Changes to a nanobody modelled against a DUF4325 domain-containing protein

The starting design was a nanobody (VHH) of 126 residues, sitting with its CDR2 loop against a helix and neighbouring loop of the target, a DUF4325 domain-containing protein from Gammaproteobacteria. All structures and binding effects described here were computed, and none was measured.

Target sequence, possibly one domain of the protein: MTKKVVNIDLKKLTGRVFVGRSNGQAARKHFKLDQYSPKENILVFLVPNDTISINSSFFLGLFGRDVQNIGDFKKFFNYVDISKVDERFKEQLQVAVKRSLGSSNYGL

Starting nanobody: EVQLVESGGGLVQAGDSLRLSCTASGRTSSSDNIAWFRQAPGKEREFVSVIYRFIDEGDYADSVRGRFSISADSAKNTVYLQMNSLKPEDTAVYYCAVEGFNSLLGVSELEAYDHWGQGTQVTVSS

A model of the two together, with the target as the first chain:
């Protein structure tokens, strides 16, 4: 079964500073991410090369619901594909997801 | 340092329209959200609208949704609040504010905002 690929492209947004949880949540609504699912879709996350900053709060505001719903690091990144994100940002996003999942586990 | 100046307030009749402006001096990022709040006499300051400049989209308090619209002109560093179908209940001092970068609070919370304008009076007569 072939999943539909959807580009989540920050190039379409104004500015090149992507920070803050509220901004991530606003971007989630803007891209209408709630209509997609891991069973039917792959979301390709695209960050413009001229991006000044992207932080974990923005990323988790945007995709944090999917992180928690999927509950697994590898399965999450199969759904939200960051392979095209510049290496200078990629590790930060991976760490953000690990910490989000670890905080839930350690909160027990 | 950011300074905010509101303008465009006045006395109007119910049903009229009015457009407020908030001009920021100093540097702001497109990721810094700008909001309008209002305070009627004897009441607490309440959320009216916010603009998410990085996506050029607004959100609104339920009491004004459908009547007010918020927009930005990034070249002029200015945010506008278009207020249509004004009611006497809209009478208040209107303030613009810039969200702090490290806020864990929602955009409707007063304490999410670090910088405030001095306000502009809007009076709607019946």
């Amino acid at each position: 079964m072939t999943k539909k690929v959807v580009n989540i492209d920050l190039k379409k947004l104004t500015g090149r500073v992507f920070v803050g949880r509220s901004n991530g949540q606003a971007a989630r609504k803007h891209f209408k991410l709630d209509q997609y699912s891991p069973k039917e879709n792959i979301l390709v996350f695209l960050v413009p090369n001229d991006t000044i900053s992207i932080n974990s709060s923005f990323f988790l505001g945007l995709f944090g619901r999917d992180v928690q719903n999927i509950g697994d690091f590898k399965k999450f990144f199969n759904y939200v594909d960051i392979s095209k994100v510049d290496e200078r940002f990629k590790e930060q996003l991976q760490v953000a997801v690990k910490r989000s999942l670890g905080s839930s586990n350690y909160g027990l | 340092e950011v300074q905010l100046v509101e303008s465009g307030g006045g006395l109007v009749q119910a049903g009229d329209s009015l457009r407020l402006s908030c001009t920021a001096s100093g540097r702001t990022s497109s990721s810094d959200n700008i909001a309008w709040f209002r305070q009627a006499p004897g009441k607490e300051r309440e959320f009216v609208s916010v603009i998410y400049r990085f996506i050029d989209e607004g959100d609104y308090a339920d009491s004004v949704r459908g009547r007010f619209s918020i927009s930005a002109d990034s070249a002029k560093n200015t945010v506008y609040l278009q207020m249509n179908s004004l009611k006497p209940e809209d009478t208040a001092v209107y303030y613009c504010a810039v969200e702090g970068f490290n806020s864990l609070l929602g955009v409707s919370e007063l304490e999410a905002y670090d910088h405030w304008g001095q306000g502009t009076q809007v009076t709607v007569s019946s």

Residues are numbered sequentially along each chain, without an antibody numbering scheme. In CDR2, Phe54 lay among the target's Leu13, Phe18, Asn23, Ala27 and Phe58, and its backbone hydrogen-bonded to that of target Thr14. Binder Tyr52 and Ile55 rested on target Ala26, while binder Glu57 hydrogen-bonded to target His30. In CDR1, Asn33 and the backbone of Ser31 made hydrogen bonds to target Asn23. Each step changed the running best, initially this design, and was compared with it.

The first step was Ser30Asn + Arg53Tyr. Ser30 in CDR1 grazed target Gly15, and Arg53 in CDR2 grazed target Thr14. The predicted effect on binding was negative, and the pair was dropped. The variant could not be placed reliably on the target, and the faint original contacts did not show which change was responsible.

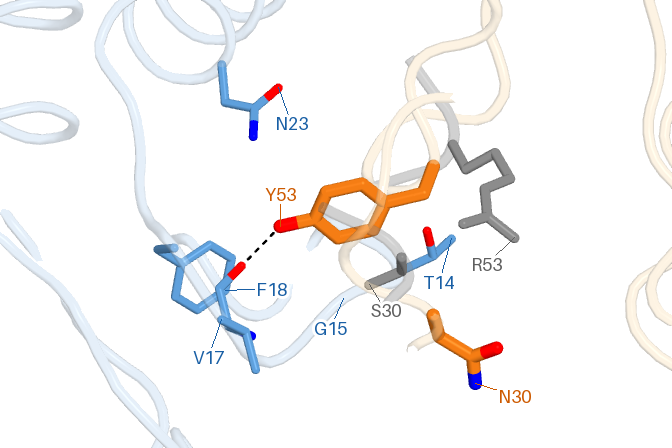
Ser30Asn + Arg53Tyr near target Thr14, Gly15 and Val17, with old side chains gray, new ones orange and target residues blue, as in every close-up. Here and below, any dashes link polar atoms that lie close in one sampled model; the text follows the consensus of the predictions, so the two can differ.

Glu57Val replaced the CDR2 residue that both leaned on and hydrogen-bonded to target His30. With this change, the running best was expected to remain the better binder. No dependable pose emerged. Valine is shorter and has no polar side-chain atoms, so the likely cost was the hydrogen bond to the histidine.

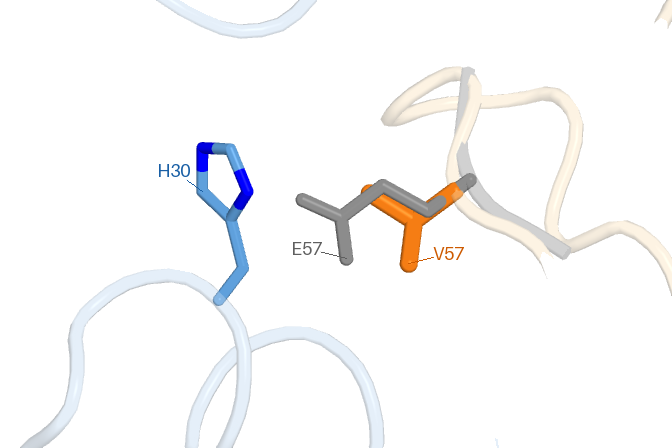
Glu57Val beside target His30.

Tyr52Phe + Ile55Leu altered two CDR2 residues: Tyr52 lay against target Ala26, and Ile55 against target Leu13, Ala26 and His30. The new form was predicted to perform better than the running best and took its place. Phe52 kept the alanine contact, and Leu55 kept its predecessor's partners while also reaching target Ala27. Shedding a hydroxyl and moving a side-chain branch may have suited this largely nonpolar patch, though neither change was tested alone.

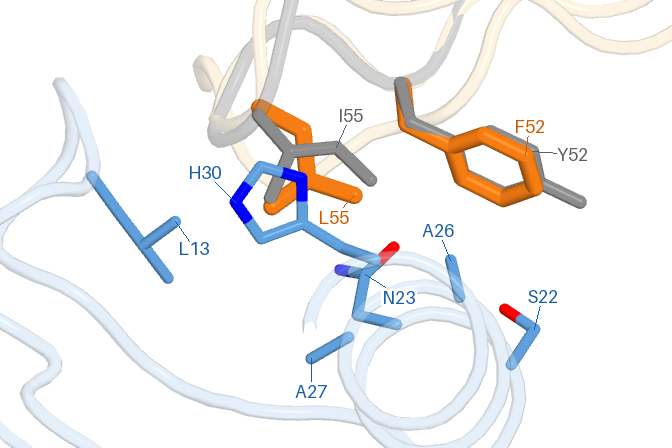
Tyr52Phe + Ile55Leu with target Leu13, Ala26, Ala27 and His30.

Asp59Lys reversed the charge of a CDR2 residue that formed a salt bridge with target Lys29. The computed effect on binding was strongly negative, and the change was discarded. The model found no convincing pose, probably because an attraction had become a repulsion between two lysines.

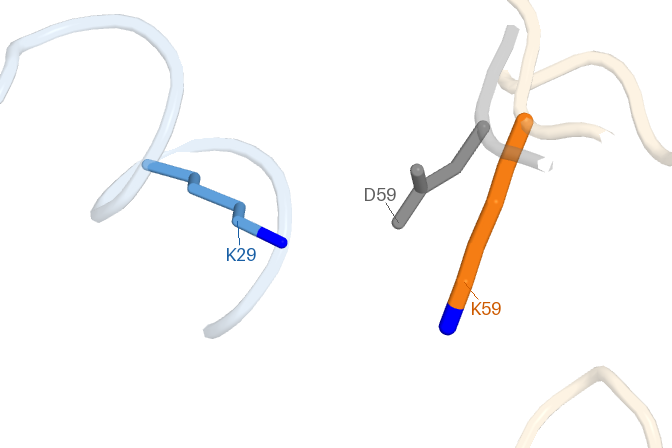
Asp59Lys next to target Lys29.

Next came Phe54Leu + Val107Arg. Phe54 filled the site formed by target Leu13, Phe18, Asn23, Ala27 and Phe58, while Val107 in CDR3 only brushed target Ser22. The running best was predicted to stay ahead of this variant. Leu54 kept the backbone bonds to target Thr14 and met Gly15, but no longer reached Ala27 or Phe58, and Arg107 found no lasting partner. Binder Phe101 gained contact with target Val19, while binder Leu55 lost target His30. This step could not separate the cost of looser packing from that of the arginine.

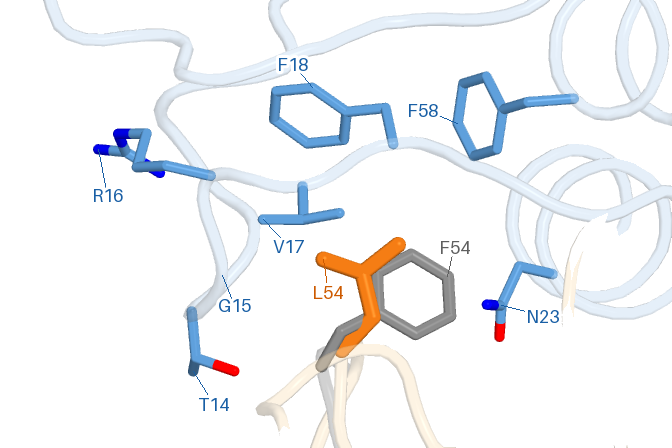
Phe54Leu among target Thr14, Gly15, Phe18, Asn23 and Phe58.

Leu55Phe put a ring where the binder's leucine nestled against target Leu13, Ala26, Ala27 and His30. In the prediction, this form performed far worse than the running best. It had no trustworthy pose. A rigid aromatic ring was plausibly too bulky for a spot so close to the target's helix.

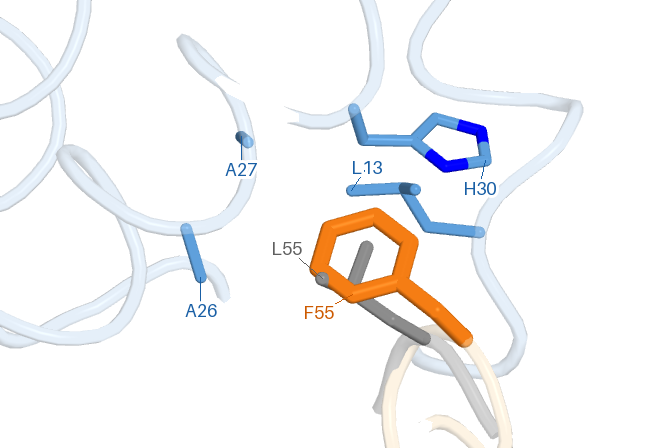
Leu55Phe with target Leu13, Ala26, Ala27 and His30.

Asn33Asp changed the CDR1 residue that, in the running best, hydrogen-bonded to target Ser22 and Asn23. Its modelled effect on binding was strongly negative, and no placement of the variant was convincing. Aspartate has nearly the shape of asparagine, but it is charged and cannot donate a hydrogen bond. Either difference could have upset the pairing with these neutral polar residues.

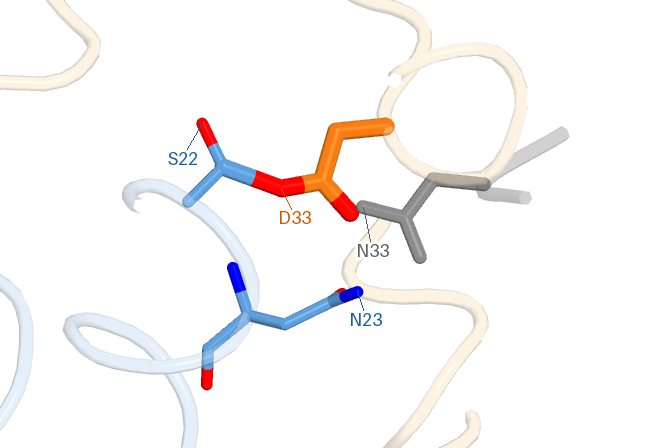
Asn33Asp facing target Ser22 and Asn23.

Glu99Tyr, in CDR3, replaced another hydrogen-bonding partner of target Ser22. The running best was expected to be the better binder of the two and was kept. The variant's pose was uncertain. Tyrosine can form hydrogen bonds, but its stiff ring may have been unable to position a polar group as a flexible chain could.

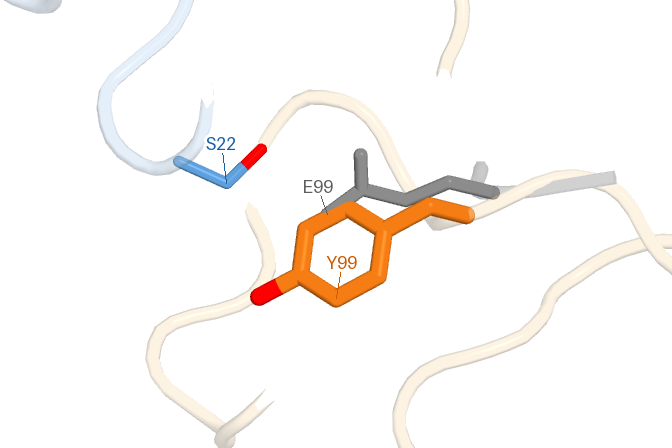
Glu99Tyr near target Ser22.

Asn33Asp + Glu57Phe changed the binder's links to target Ser22 and Asn23 and to target His30, respectively. This form was computed to perform far worse than the running best. Again there was no reliable pose. Asn33Asp alone had been enough for a large predicted loss, so little could be inferred about Phe57, although it too removed a hydrogen-bonding group.

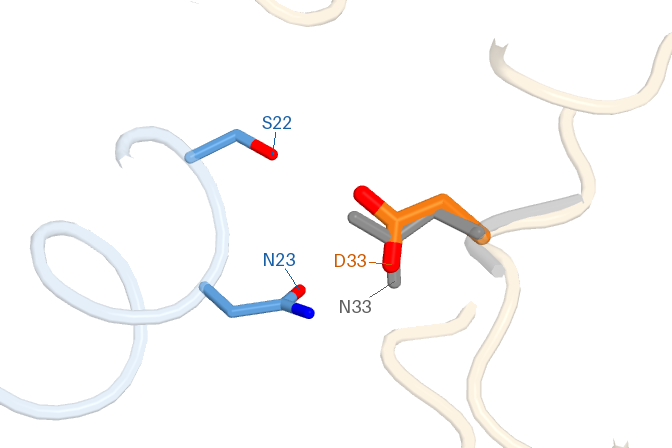
Asn33Asp near target Ser22 and Asn23, with the variant laid onto the earlier design's pose.

Phe54Trp + Glu99Tyr enlarged both the ring lying between target Leu13, Phe18 and Phe58 and the residue bonded to target Ser22. The predicted effect on binding was strongly negative. The variant did not settle into a credible pose. The drop exceeded that for Glu99Tyr alone, suggesting that tryptophan overfilled the site, though it was never tried by itself.

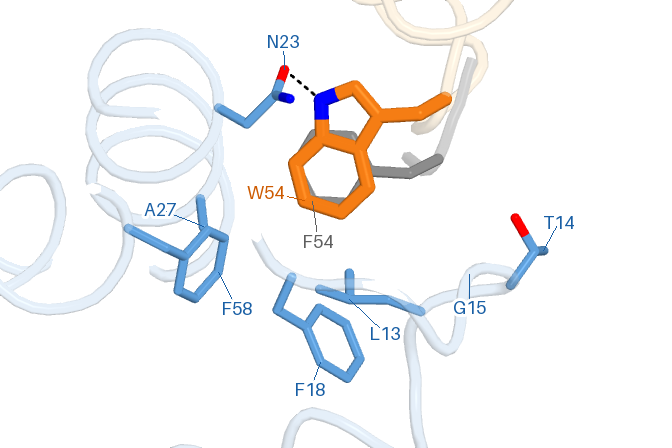
Phe54Trp among target Leu13, Phe18, Asn23, Ala27 and Phe58.

Phe101His changed a CDR3 residue that had no consistent contact with the target. The running best was predicted to be outperformed, and the change was carried forward. His101 lightly touched target Val19, Gly20, Ser22 and Asn23. A smaller, polar ring may have been more at home by this turn into the helix, though such light contacts only partly explained the gain.

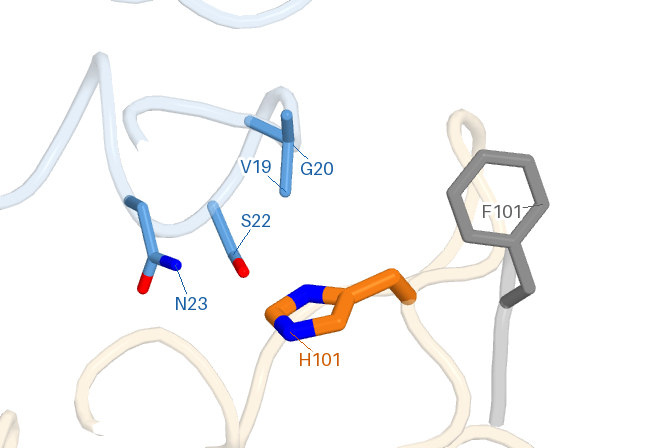
Phe101His by target Val19, Gly20, Ser22 and Asn23.

Asp59Gln + Val107Thr followed. In the current model, binder Asp59 only skimmed target Lys29, and binder Val107 skimmed target Ser22. The new form was expected to perform worse than the running best and was set aside. Gln59 made glancing contact with target Ala26 and Lys29, and Thr107 stayed at the edge of Ser22. Losing the negative charge near the lysine would fit the Asp59Lys result, but the threonine could also have contributed.

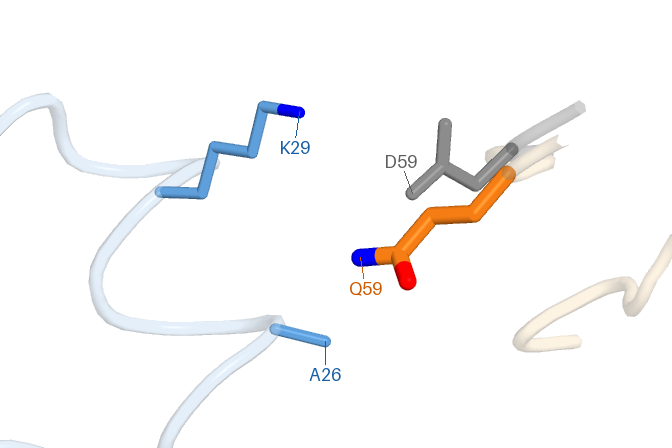
Asp59Gln near target Ala26 and Lys29.

Leu55Arg introduced a long, charged side chain at the binder's contact with target Leu13, Ala26, Ala27 and His30. The computed effect on binding was strongly negative. The nanobody moved to a different pose, in which Arg55 had no stable contact with the target. The original spot probably offered neither room for arginine nor a partner for its charge.

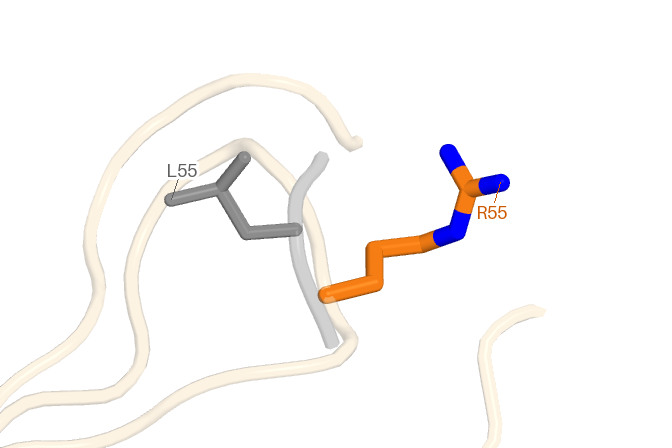
Leu55Arg, with the earlier binder overlaid on the variant's pose and no target residues drawn.

Phe54Thr placed a small polar residue where the binder's ring met target Leu13, Phe18, Asn23, Ala27 and Phe58. The running best was predicted to remain much the better binder. No pose could be assigned with confidence. Threonine likely left too much of this mostly hydrophobic site empty.

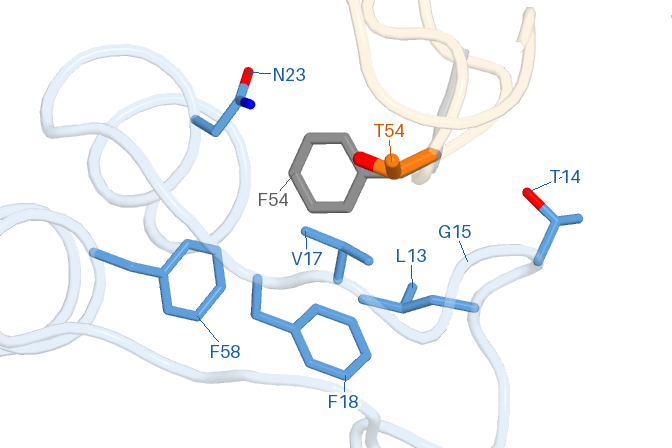
Phe54Thr near target Leu13, Phe18, Asn23 and Phe58, with the variant laid onto the earlier design's pose.

Phe54Leu was then tried alone, replacing the same ring in its site beside target Leu13 and Phe18. This form was modelled as performing on a par with the running best, which was retained. Leu54 touched target Leu13, Gly15, Phe18, Asn23 and Phe58, though not Ala27, and added a backbone bond to Gly15 alongside those to Thr14. Binder Asn33 gained a bond to target Ser22, while binder Leu55 lost target His30. Suitable hydrophobic bulk thus seemed to matter more than aromaticity. This cast suspicion on Val107Arg in the earlier pair, although the nanobody had since acquired His101.

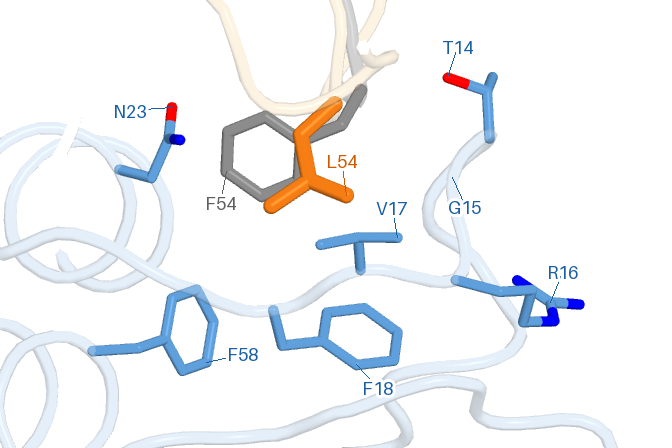
Phe54Leu with target Thr14, Gly15, Phe18, Asn23 and Phe58.

Glu57Ser + Ser103Trp shortened the binder's partner for target His30 and enlarged a CDR3 residue that just reached target Arg21. The predicted effect on binding was strongly negative, and the pose was left unresolved. Serine may have been too short to bond to the histidine, or tryptophan may have crowded the arginine; the step could not distinguish the two.

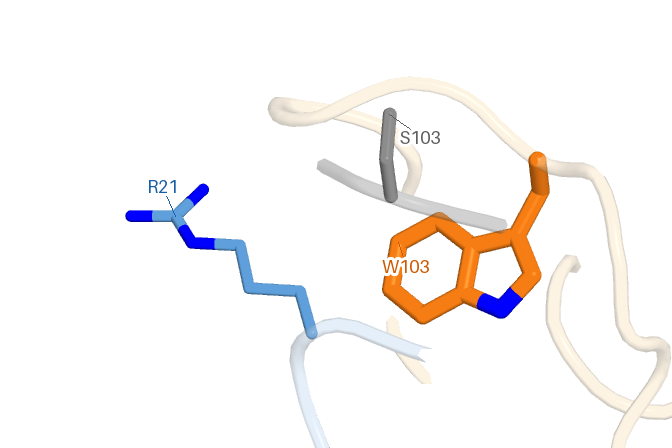
Ser103Trp beside target Arg21, with the variant laid onto the earlier design's pose.

Glu99Lys reversed the charge of the CDR3 residue hydrogen-bonded to target Ser22. The variant was expected to outperform the running best, and it was adopted. Lys99 still bonded to Ser22, and the backbone of binder Leu105 now did too. A serine hydroxyl can both donate and accept, so it can pair with either side chain. A small adjustment of CDR3 may have supplied the gain, which came even though framework Arg65 now lay near the like-charged target Lys29.

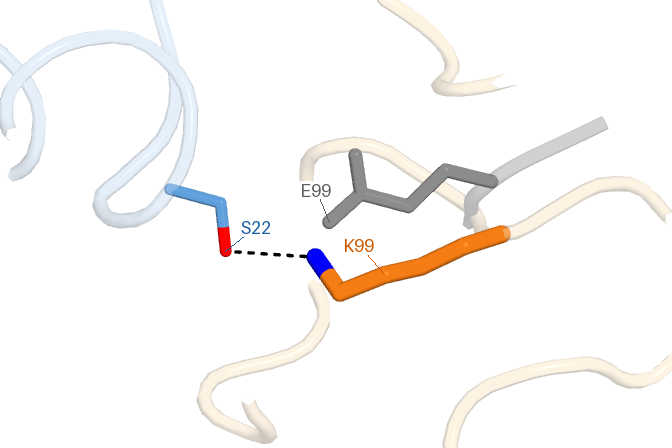
Glu99Lys at target Ser22.

Glu57Leu put a nonpolar side chain of similar size in place of the glutamate that lay against and hydrogen-bonded to target His30. This form was predicted to perform far worse than the running best. Leu57 still rested on the histidine, but the hydrogen bond was gone, and binder Phe54 lost contact with target Ala27. Together with the valine result, this suggested that nonpolar contact could not substitute for the polar interaction.

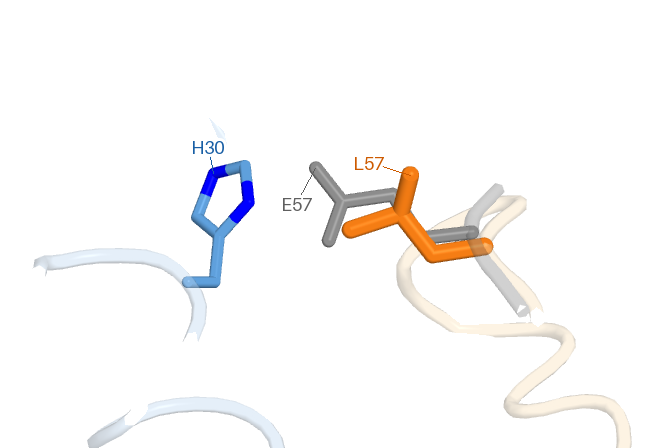
Glu57Leu against target His30.

The best design overall carried Tyr52Phe + Ile55Leu + Glu99Lys + Phe101His. It was predicted to bind far better than the start, and its interface was modelled with confidence.

Final nanobody: EVQLVESGGGLVQAGDSLRLSCTASGRTSSSDNIAWFRQAPGKEREFVSVIFRFLDEGDYADSVRGRFSISADSAKNTVYLQMNSLKPEDTAVYYCAVKGHNSLLGVSELEAYDHWGQGTQVTVSS

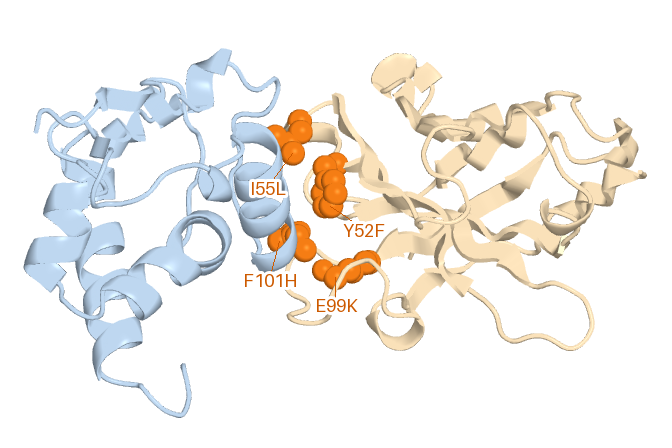
The whole final complex, with the target pale blue, the binder pale orange and side chains that differ from the start as orange spheres.

The predictions favored an interface built on a closely fitted hydrophobic CDR2. Binder position 54 needed phenylalanine or leucine in the site around target Leu13, Phe18 and Phe58, with its backbone bonded to target Thr14. Threonine was strongly disfavored there, and tryptophan probably was too. Binder Phe52 and Leu55, favored as a pair, covered target Ala26, and position 55 did not tolerate phenylalanine or arginine.

Around that core, the predictions favored specific polar partners on the binder: Asn33 for target Asn23, Glu57 for target His30 and Asp59 for target Lys29. In CDR3, they preferred a long, flexible hydrogen-bonding residue at 99 for target Ser22, with lysine the best tried, and histidine over phenylalanine at 101 by target Val19. They argued against aspartate at 33, nonpolar residues at 57, lysine at 59 and tyrosine at 99.